# Designing a Nanobody Interface on Thioredoxin, Edit by Edit

The target is thioredoxin from Lasiosphaeriaceae, a member of a family of small proteins best known for reducing disulfide bonds in other proteins. The binder is a nanobody, a single antibody domain that reaches its target through three loops, CDR1, CDR2 and CDR3. Throughout this text, structures and binding effects alike are inferred by computation; none has been observed in an experiment.

Target sequence: MTVHSIPNDAAFEEAIKSNKIAIVDIGAEWCPDCRATNPIFQRQSEDEKYKGIFFAKLNVDDLKPLSTSLDVRKIPTFLLYKDGVEVARLIEPKQPKLLLDFVEAGL

Starting design: QVQLVESGGGSVQAGGSLRLSCAASGRTGSVPVVAWFRQAPGKERENVAVIITSGGSAYYAESVKGRFTISRDNAKNTVYLQMNSLKPEDTAVYYCAATPTLTDEPREAERYDYWGQGTQVTVSS

A model of the two together, with the target as the first chain:
């Protein structure tokens, strides 16, 4: 299990449409808060408890029009999709527990 | 798209208990953050409690901590506020609110997208 990189719009659409549950980490390499959340998100992706969740990430610098259309104004932002529809989002968590609770909401 | 309906309000003597319910319905089903707010006459609406989805994390205003408990029944898509040891200063209209957006500051009313119509709670001396 791993966090899958999304390189383009088509890959994003496939990730949310082809998986019953997907969580997408929207961030950037220059982002200190993103670097703080990355290892937590990676560890969750490897936890058997969440094997039904497709974990993905995308870089706003590579996919600016997509991130804008998703109304992502702050990073990191995590999007929860169920059956191809965004049902929740987590914006700039400062506490690790909030990210843990958010991923748990995917179950 | 989400509709919230509160119930369980009413009148009670000080020291008594009430349980408020907030039933959610609509196109999306469940929402990850549900909160109770209250507004007393002449005062601003204030947060009472917040619950975050299946993890069950809950936050309380200091004025109600130890007396009120927020909980969720996922099967019924309903959130409860159990209010014990009620005081006259708990008299207010209680509102259920919900949002699909989590942040570290879930107590601000401006963060909530969906609101119920409110239910009156009156606590007499």
């Amino acid at each position: 299990m791993t966090v899958h990189s999304i390189p383009n719009d088509a890959a994003f659409e496939e990730a949310i449409k082809s998986n019953k549950i997907a969580i997408v980490d929207i961030g950037a390499e220059w982002c200190p808060d993103c670097r703080a959340t990355n290892p937590i998100f990676q560890r969750q992706s490897e936890d058997e408890k969440y094997k039904g969740i497709f974990f993905a990430k995308l870089n706003v610098d590579d996919l600016k029009p997509l991130s804008t259309s998703l109304d992502v104004r702050k990073i990191p932002t995590f999007l929860l999709y169920k059956d191809g529809v965004e049902v929740a989002r987590l914006i700039e968590p400062k506490q690790p527990k909030l990210l843990l609770d958010f991923v748990e909401a995917g179950l | 798209q989400v509709q919230l309906v509160e119930s369980g309000g009413g009148s009670v003597q000080a020291g008594g208990s009430l349980r408020l319910s907030c039933a959610a319905s609509g196109r999306t089903g469940s929402v990850p953050v549900v909160a109770w707010f209250r507004q007393a006459p002449g005062k601003e609406r204030e947060n009472v409690a917040v619950i975050i989805t299946s993890g069950g994390s809950a936050y309380y205003a200091e004025s109600v901590k130890g007396r009120f408990t927020i909980s969720r029944d996922n099967a019924k898509n309903t959130v409860y506020l159990q209010m014990n040891s009620l005081k006259p200063e708990d008299t207010a209209v209680y509102y259920c609110a919900a949002t699909p957006t989590l942040t570290d500051e879930p107590r601000e009313a401006e963060r909530y997208d969906y609101w119920g119509q409110g239910t009156q709670v009156t606590v007499s001396s």

Residues are numbered sequentially along each chain, not by an antibody scheme.

The site on the target combines an edge of strand (Val85 to Ile91), a loop (Glu92 to Gln95) and a helix (Lys97 to Ala105). It offers small and greasy surfaces, such as Ala88, Leu90 and Leu98, beside charged ones: Lys94, Lys97, Asp101 and Glu104. In the starting model, the binder's CDR3 runs along the strand and loop, CDR2 faces the helix, and CDR1 sits near Ala88.

Each variant below is built on the current lead, the best design up to that point.

## 1. S57P + D104Y

Ser57, in the binder's CDR2, hydrogen-bonds to the target's Lys97 and Asp101. Asp104, in CDR3, lies against Pro93, Lys94 and Leu98 and hydrogen-bonds to the backbone of Lys94 and Gln95. Both side chains are replaced.

Once S57P + D104Y is made, the binder is predicted to grip the target far more loosely than the current lead does. The model finds no reliable placement for the new residues. Proline cannot offer serine's hydroxyl, and tyrosine lacks aspartate's charge, but the pair does not show which change matters. The starting design remains the lead.

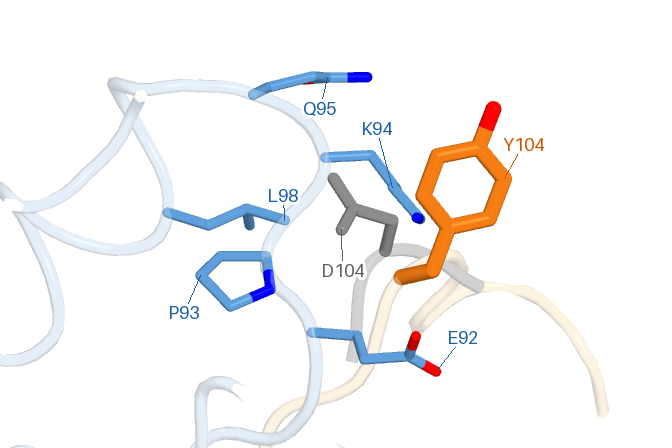
Binder edit D104Y, with the old side chain in gray, the new one in orange and target residues Pro93, Lys94, Gln95 and Leu98 in blue. These views use one predicted model apiece and draw its polar contacts as dashes; the description keeps to bonds found in a majority of the models.

## 2. L102G

Leu102, in CDR3, pairs backbone to backbone with the target's Arg89 and Ile91, while its side chain rests on Leu90, Leu98 and Phe102.

If L102G is engineered into this binder, the target is predicted to find it a much looser partner. No trustworthy pose emerges. Glycine has no side chain to cover those greasy residues, which probably explains the loss. The lead is unchanged.

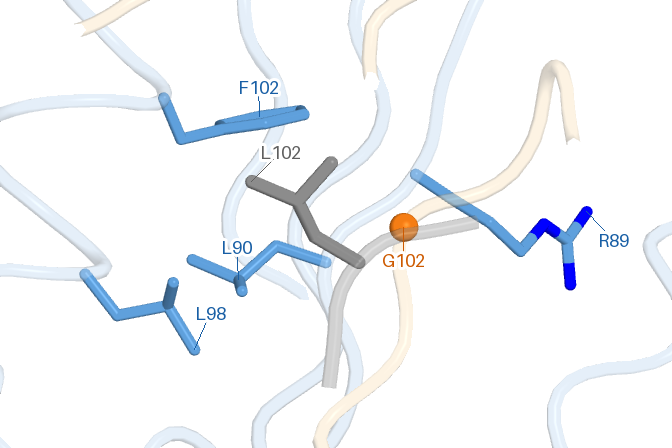
Binder edit L102G, laid onto the earlier design's pose, near target residues Arg89, Leu90, Leu98 and Phe102.

## 3. G55P + T101S

Gly55, in CDR2, makes no steady contact with the target. Thr101, in CDR3, sits against the target's Arg89 and Ile91.

With G55P + T101S, the binder is expected to bind much less tightly, and its modelled pose is unreliable. Proline is far more rigid than glycine and serine is smaller than threonine; either could contribute, and the pair cannot separate them. Neither edit is kept.

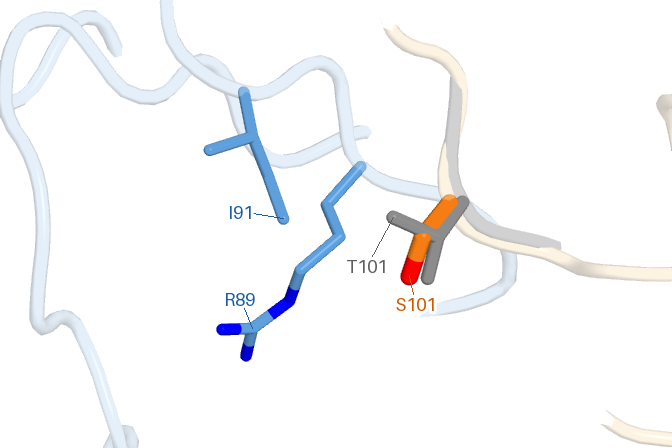
Binder edit T101S beside target residues Arg89 and Ile91.

## 4. V31I + G55R

Val31, in CDR1, and Gly55, in CDR2, both lack steady contacts with the target in the current lead.

V31I + G55R is a predicted gain for binding, and a plain one. Arg55 now lies against Leu100, Asp101 and Glu104 and forms a salt bridge with Asp101, while Ile31 still touches nothing steadily. Nearby, Ile52 gains contact with Asp101 and Ser54 with Glu104. There are costs: Pro32 loses Ala88, Ser57 loses its bond to Lys97, and Asp104 loses Leu98. Arginine's positive charge suits this acidic patch, though the edits were made together. Both carry forward in the new lead.

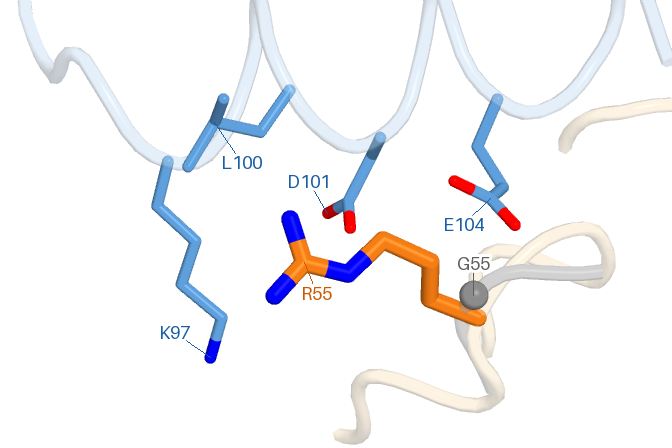
Binder edit G55R near target residues Lys97, Leu100, Asp101 and Glu104.

## 5. R27H

Arg27, in CDR1, uses its side chain to hydrogen-bond to the backbone of the target's Val87.

As a variant of the current lead, R27H is predicted to be an about equally effective binder of the target. His27 makes no steady contact, so the lost hydrogen bond was probably contributing little. The lead keeps Arg27.

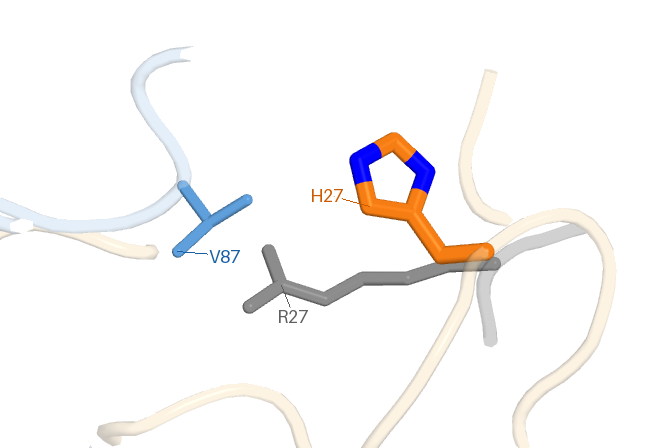
Binder edit R27H beside target residue Val87.

## 6. D104Y

This edit now stands alone. In the current lead, Asp104 touches the target's Pro93 and Lys94, hydrogen-bonds to the backbone of Lys94 and Gln95, and also bonds to the side chain of Gln95.

The interface with the target after D104Y is predicted to be far less stable. Again the model offers no dependable pose. Tyrosine is bulkier and lacks the negative charge that suits a site beside Lys94, a likely reason for the drop. Asp104 stays.

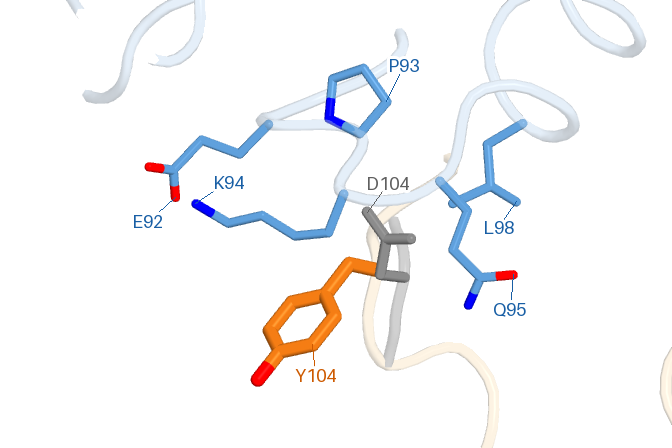
Binder edit D104Y on the current lead, near target residues Pro93, Lys94, Gln95 and Leu98.

## 7. S57G + Y59G

Ser57 hydrogen-bonds to the target's Asp101, and Tyr59, also in CDR2, only grazes Lys97. Both become glycine.

Once S57G + Y59G is made, the binder is predicted to grip the target far more loosely than the current lead does. Gly57 keeps only faint contact with Lys97 and Asp101, and Gly59 has none that is steady. The neighbors shift too: Ser54 loses its hydrogen bond to the backbone of Asp101 and its contact with Ala105, while Arg55 leaves Leu100 and comes near the like-charged Lys49. New contacts from Pro32 and Pro100 to Ala88 do not compensate. Losing serine's hydroxyl probably hurts, but Y59G may share the blame. Both edits are dropped.

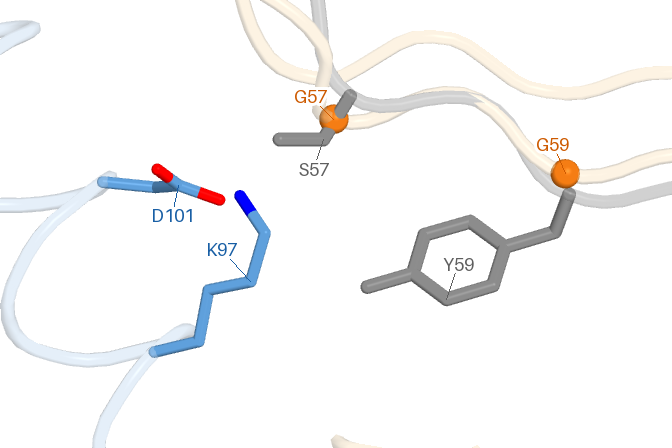
Binder edits S57G and Y59G near target residues Lys97 and Asp101.

## 8. P32I

Pro32, in CDR1, makes only light contact with the target's Val87 and Ala88 in the current lead.

If P32I is engineered into this binder, the target is predicted to find it a much tighter partner. Ile32 now rests firmly on Ala88, Pro100 joins it there, and Asp104 regains contact with Leu98. Isoleucine's larger greasy side chain probably suits this nonpolar spot better. P32I joins the lead.

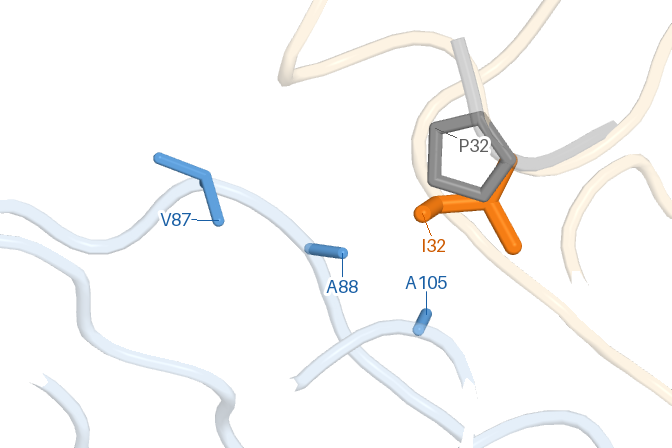
Binder edit P32I near target residues Val87, Ala88 and Ala105.

## 9. R55K + D104G

Arg55 holds Asp101 by a salt bridge and touches Leu100 and Glu104. Asp104 touches Pro93, Lys94 and Leu98 and hydrogen-bonds to Lys94 and Gln95.

With R55K + D104G, the binder is expected to bind much less tightly, with no reliable pose. Lysine keeps the positive charge, whereas glycine removes everything the aspartate side chain supplied, so D104G is the likelier culprit, though not a proven one. The lead stands.

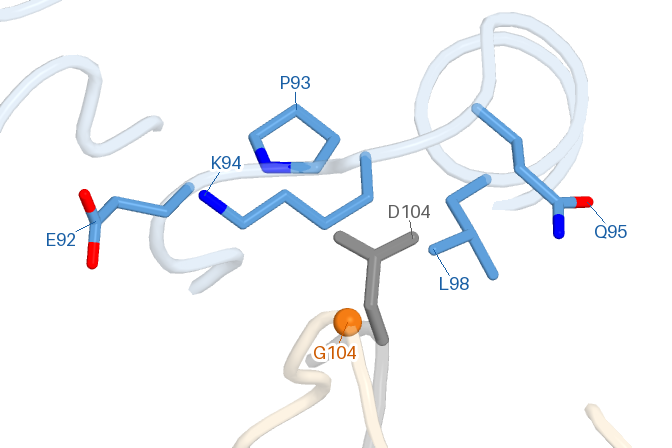
Binder edit D104G near target residues Pro93, Lys94, Gln95 and Leu98.

## 10. I52F + R55K

Ile52, in CDR2, lies against the target's Asp101, beside Arg55 with its salt bridge to the same residue.

I52F + R55K is a predicted loss for binding, and a large one. Phe52 turns to Leu98 instead of Asp101. Lys55 still touches Asp101 and Glu104, but loses the salt bridge and Leu100 and sits near the like-charged Lys49. Ser57 gains a bond to Lys97, while Asp104 loses one to Gln95. The weakened charge pairing may matter, but phenylalanine's bulk could too. Neither edit is kept.

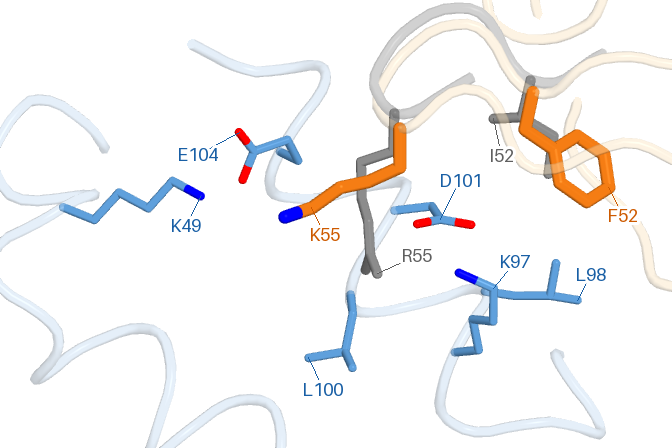
Binder edits I52F and R55K near target residues Lys49, Leu98, Leu100, Asp101 and Glu104.

## 11. L102F

Leu102 still pairs through its backbone with Arg89 and Ile91, and its side chain covers the target's Leu90 and Leu98.

As a variant of the current lead, L102F is predicted to be a much weaker binder of the target, and its pose cannot be trusted. Phenylalanine is also greasy, so greasiness alone seems insufficient; its larger ring may not fit where leucine does. Leu102 stays.

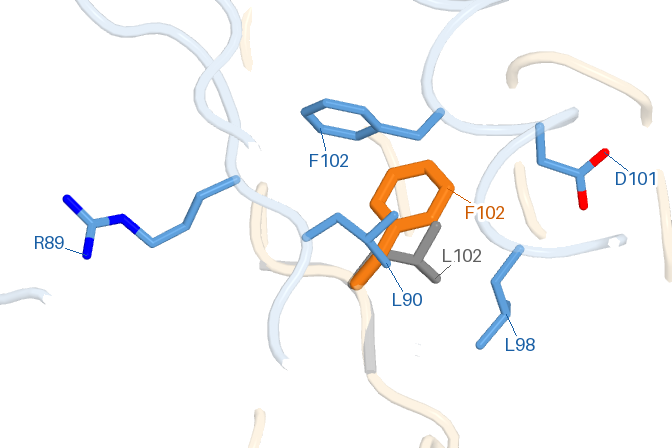
Binder edit L102F near target residues Arg89, Leu90, Leu98 and Phe102.

## 12. P100V

Pro100, in CDR3, touches the target's Ala88 and pairs backbone to backbone with Arg89.

The interface with the target after P100V is predicted to be far less stable. Yet Val100 keeps both contacts, and Ile32 even gains one with Ala105. The contacts do not explain this result. Pro100 is retained.

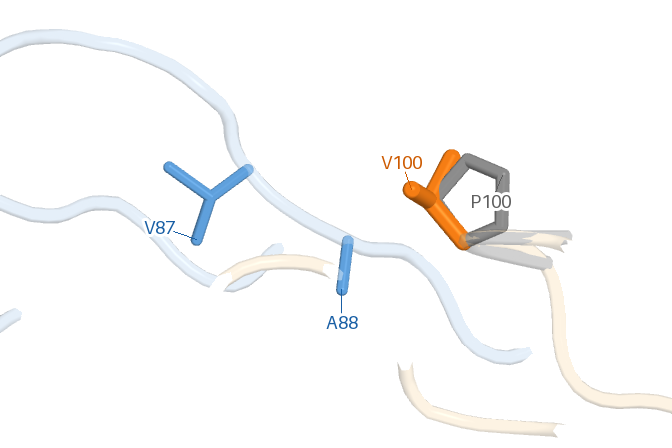
Binder edit P100V near target residues Val87 and Ala88.

## 13. T103G + D104I

Thr103, in CDR3, brushes the target's Ile91 and Leu98. Its neighbor Asp104 keeps its contacts and hydrogen bonds around Lys94 and Gln95.

Once T103G + D104I is made, the binder is predicted to grip the target far more loosely than the current lead does, without a dependable pose. Isoleucine cannot replace aspartate's charge or hydrogen bonds, a probable factor, though T103G is not excluded. The lead is unchanged.

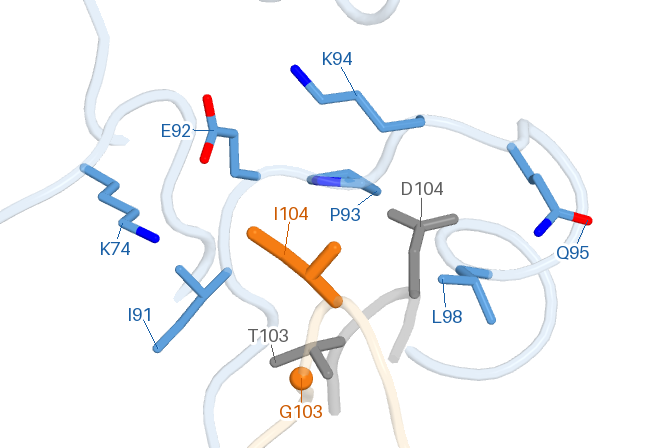
Binder edits T103G and D104I, laid onto the earlier design's pose, near target residues Ile91, Lys94, Gln95 and Leu98.

## 14. I32Y + S54H

Ile32 rests on the target's Ala88. Ser54, in CDR2, hydrogen-bonds to the backbone of Asp101 and touches Glu104 and Ala105.

If I32Y + S54H is engineered into this binder, the target is predicted to find it a much looser partner, and no reliable pose appears. Both new side chains are larger, so crowding is possible at either position. Ile32 and Ser54 remain.

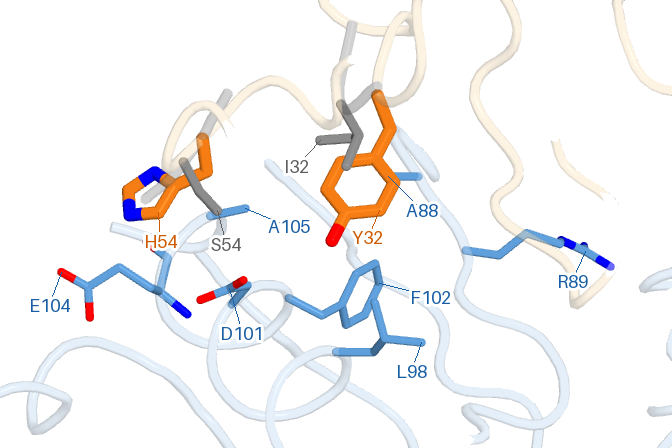
Binder edits I32Y and S54H near target residues Ala88, Asp101, Glu104 and Ala105.

## 15. S54T + Y59R

Ser54 has the contacts just described, and Tyr59 only grazes the target's Lys97.

With S54T + Y59R, the binder is expected to bind about as tightly. Thr54 preserves every contact of Ser54, presumably because it keeps the hydroxyl, while Arg59 touches nothing steadily. The lead keeps Ser54 and Tyr59.

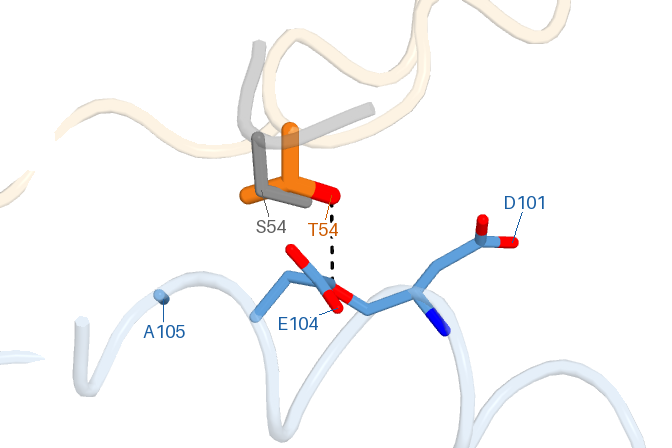
Binder edit S54T near target residues Asp101, Glu104 and Ala105.

## 16. G29S + S57T

Gly29, in CDR1, lightly touches the target's Val87. Ser57 hydrogen-bonds to Asp101.

G29S + S57T is a predicted gain for binding, again a plain one. Ser29 still only grazes Val87, and Thr57, which keeps a hydroxyl, still bonds to Asp101. The listed contacts are the same, so they do not reveal the source of the gain. Both edits enter the new lead.

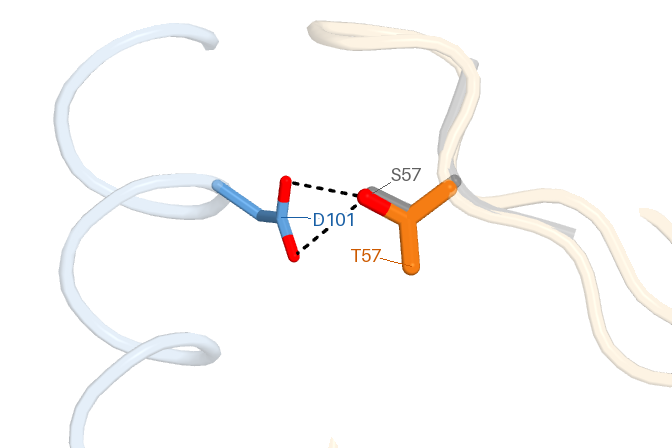
Binder edit S57T beside target residue Asp101.

## 17. R55W

Arg55 touches the target's Leu100, Asp101 and Glu104 and forms the salt bridge with Asp101.

As a variant of the current lead, R55W is predicted to be a much weaker binder of the target, with no trustworthy pose. Tryptophan is large but uncharged, so it cannot replace the salt bridge, a likely cause. Arg55 stays.

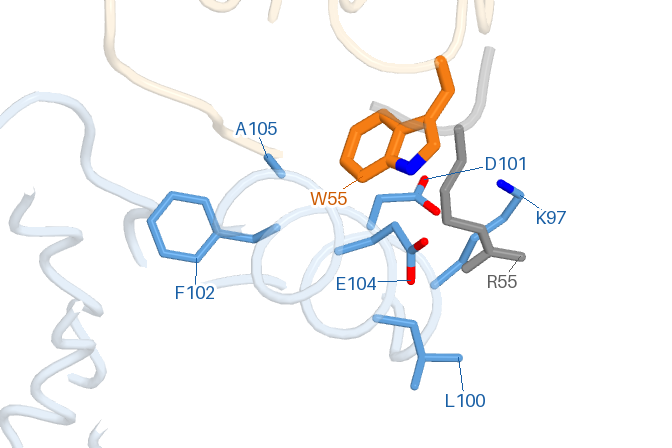
Binder edit R55W near target residues Leu100, Asp101 and Glu104.

## 18. R55G

The same arginine is now cut back to glycine, the residue found here in the starting design.

The interface with the target after R55G is predicted to be less stable, a plain loss rather than a large one. Gly55 barely reaches Asp101, and Asp104 also loses its bond to the Gln95 side chain. With no other edit involved, this supports a useful role for Arg55, probably through its charge. The lead keeps it.

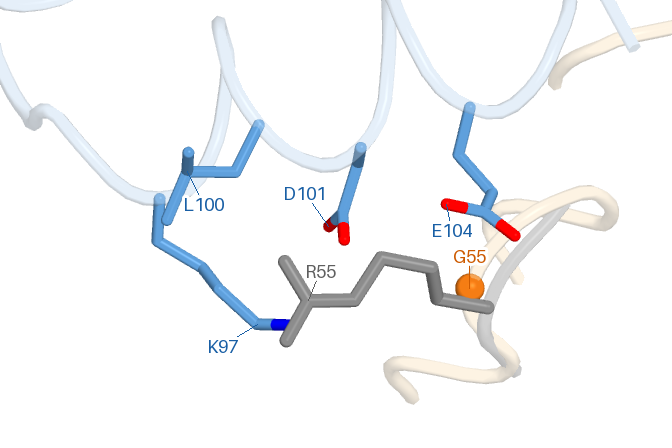
Binder edit R55G near target residues Leu100, Asp101 and Glu104.

## The final design

The best design overall is the lead set by G29S + S57T. It carries G29S, V31I, P32I, G55R and S57T, and is predicted to bind far more tightly than the starting design.

Final design: QVQLVESGGGSVQAGGSLRLSCAASGRTSSIIVVAWFRQAPGKERENVAVIITSRGTAYYAESVKGRFTISRDNAKNTVYLQMNSLKPEDTAVYYCAATPTLTDEPREAERYDYWGQGTQVTVSS

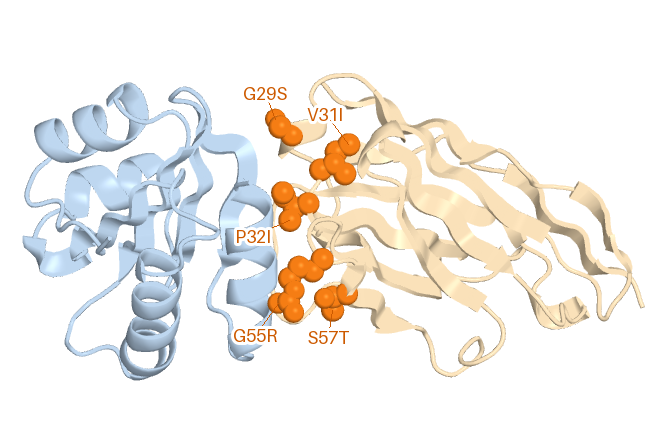
The whole final complex, with the target in pale blue, the binder in pale orange and the side chains that differ from the start as orange spheres.

## What this target wants from a binder

The predictions favor a CDR3 that keeps leucine at 102, where glycine and phenylalanine each fail alone: the target's Leu90 and Leu98 seem to want a greasy side chain of the right size. They favor aspartate at 104, beside Lys94 and Gln95. Tyrosine fails there alone, and glycine and isoleucine fail in pairs. Proline at 100 is favored over valine, for reasons the contacts do not show.

Facing the helix, arginine at 55 suits acidic Asp101 and Glu104. Glycine and tryptophan are both worse there; lysine was tried only in losing pairs. At 57, a small hydroxyl side chain that can bond to Asp101 looks best, since serine and threonine both serve, while proline and glycine appear only in losing pairs. At 54, serine works and threonine seems tolerated.

In CDR1, isoleucine at 32 suits Ala88 better than proline does, and tyrosine looks risky, though it was tried only alongside S54H. Arg27 seems replaceable.

In short, the predictions favor matching charge at 55 and 104, fitted greasy side chains at 32 and 102, and avoiding bulk or lost polar groups where the binder already fits closely.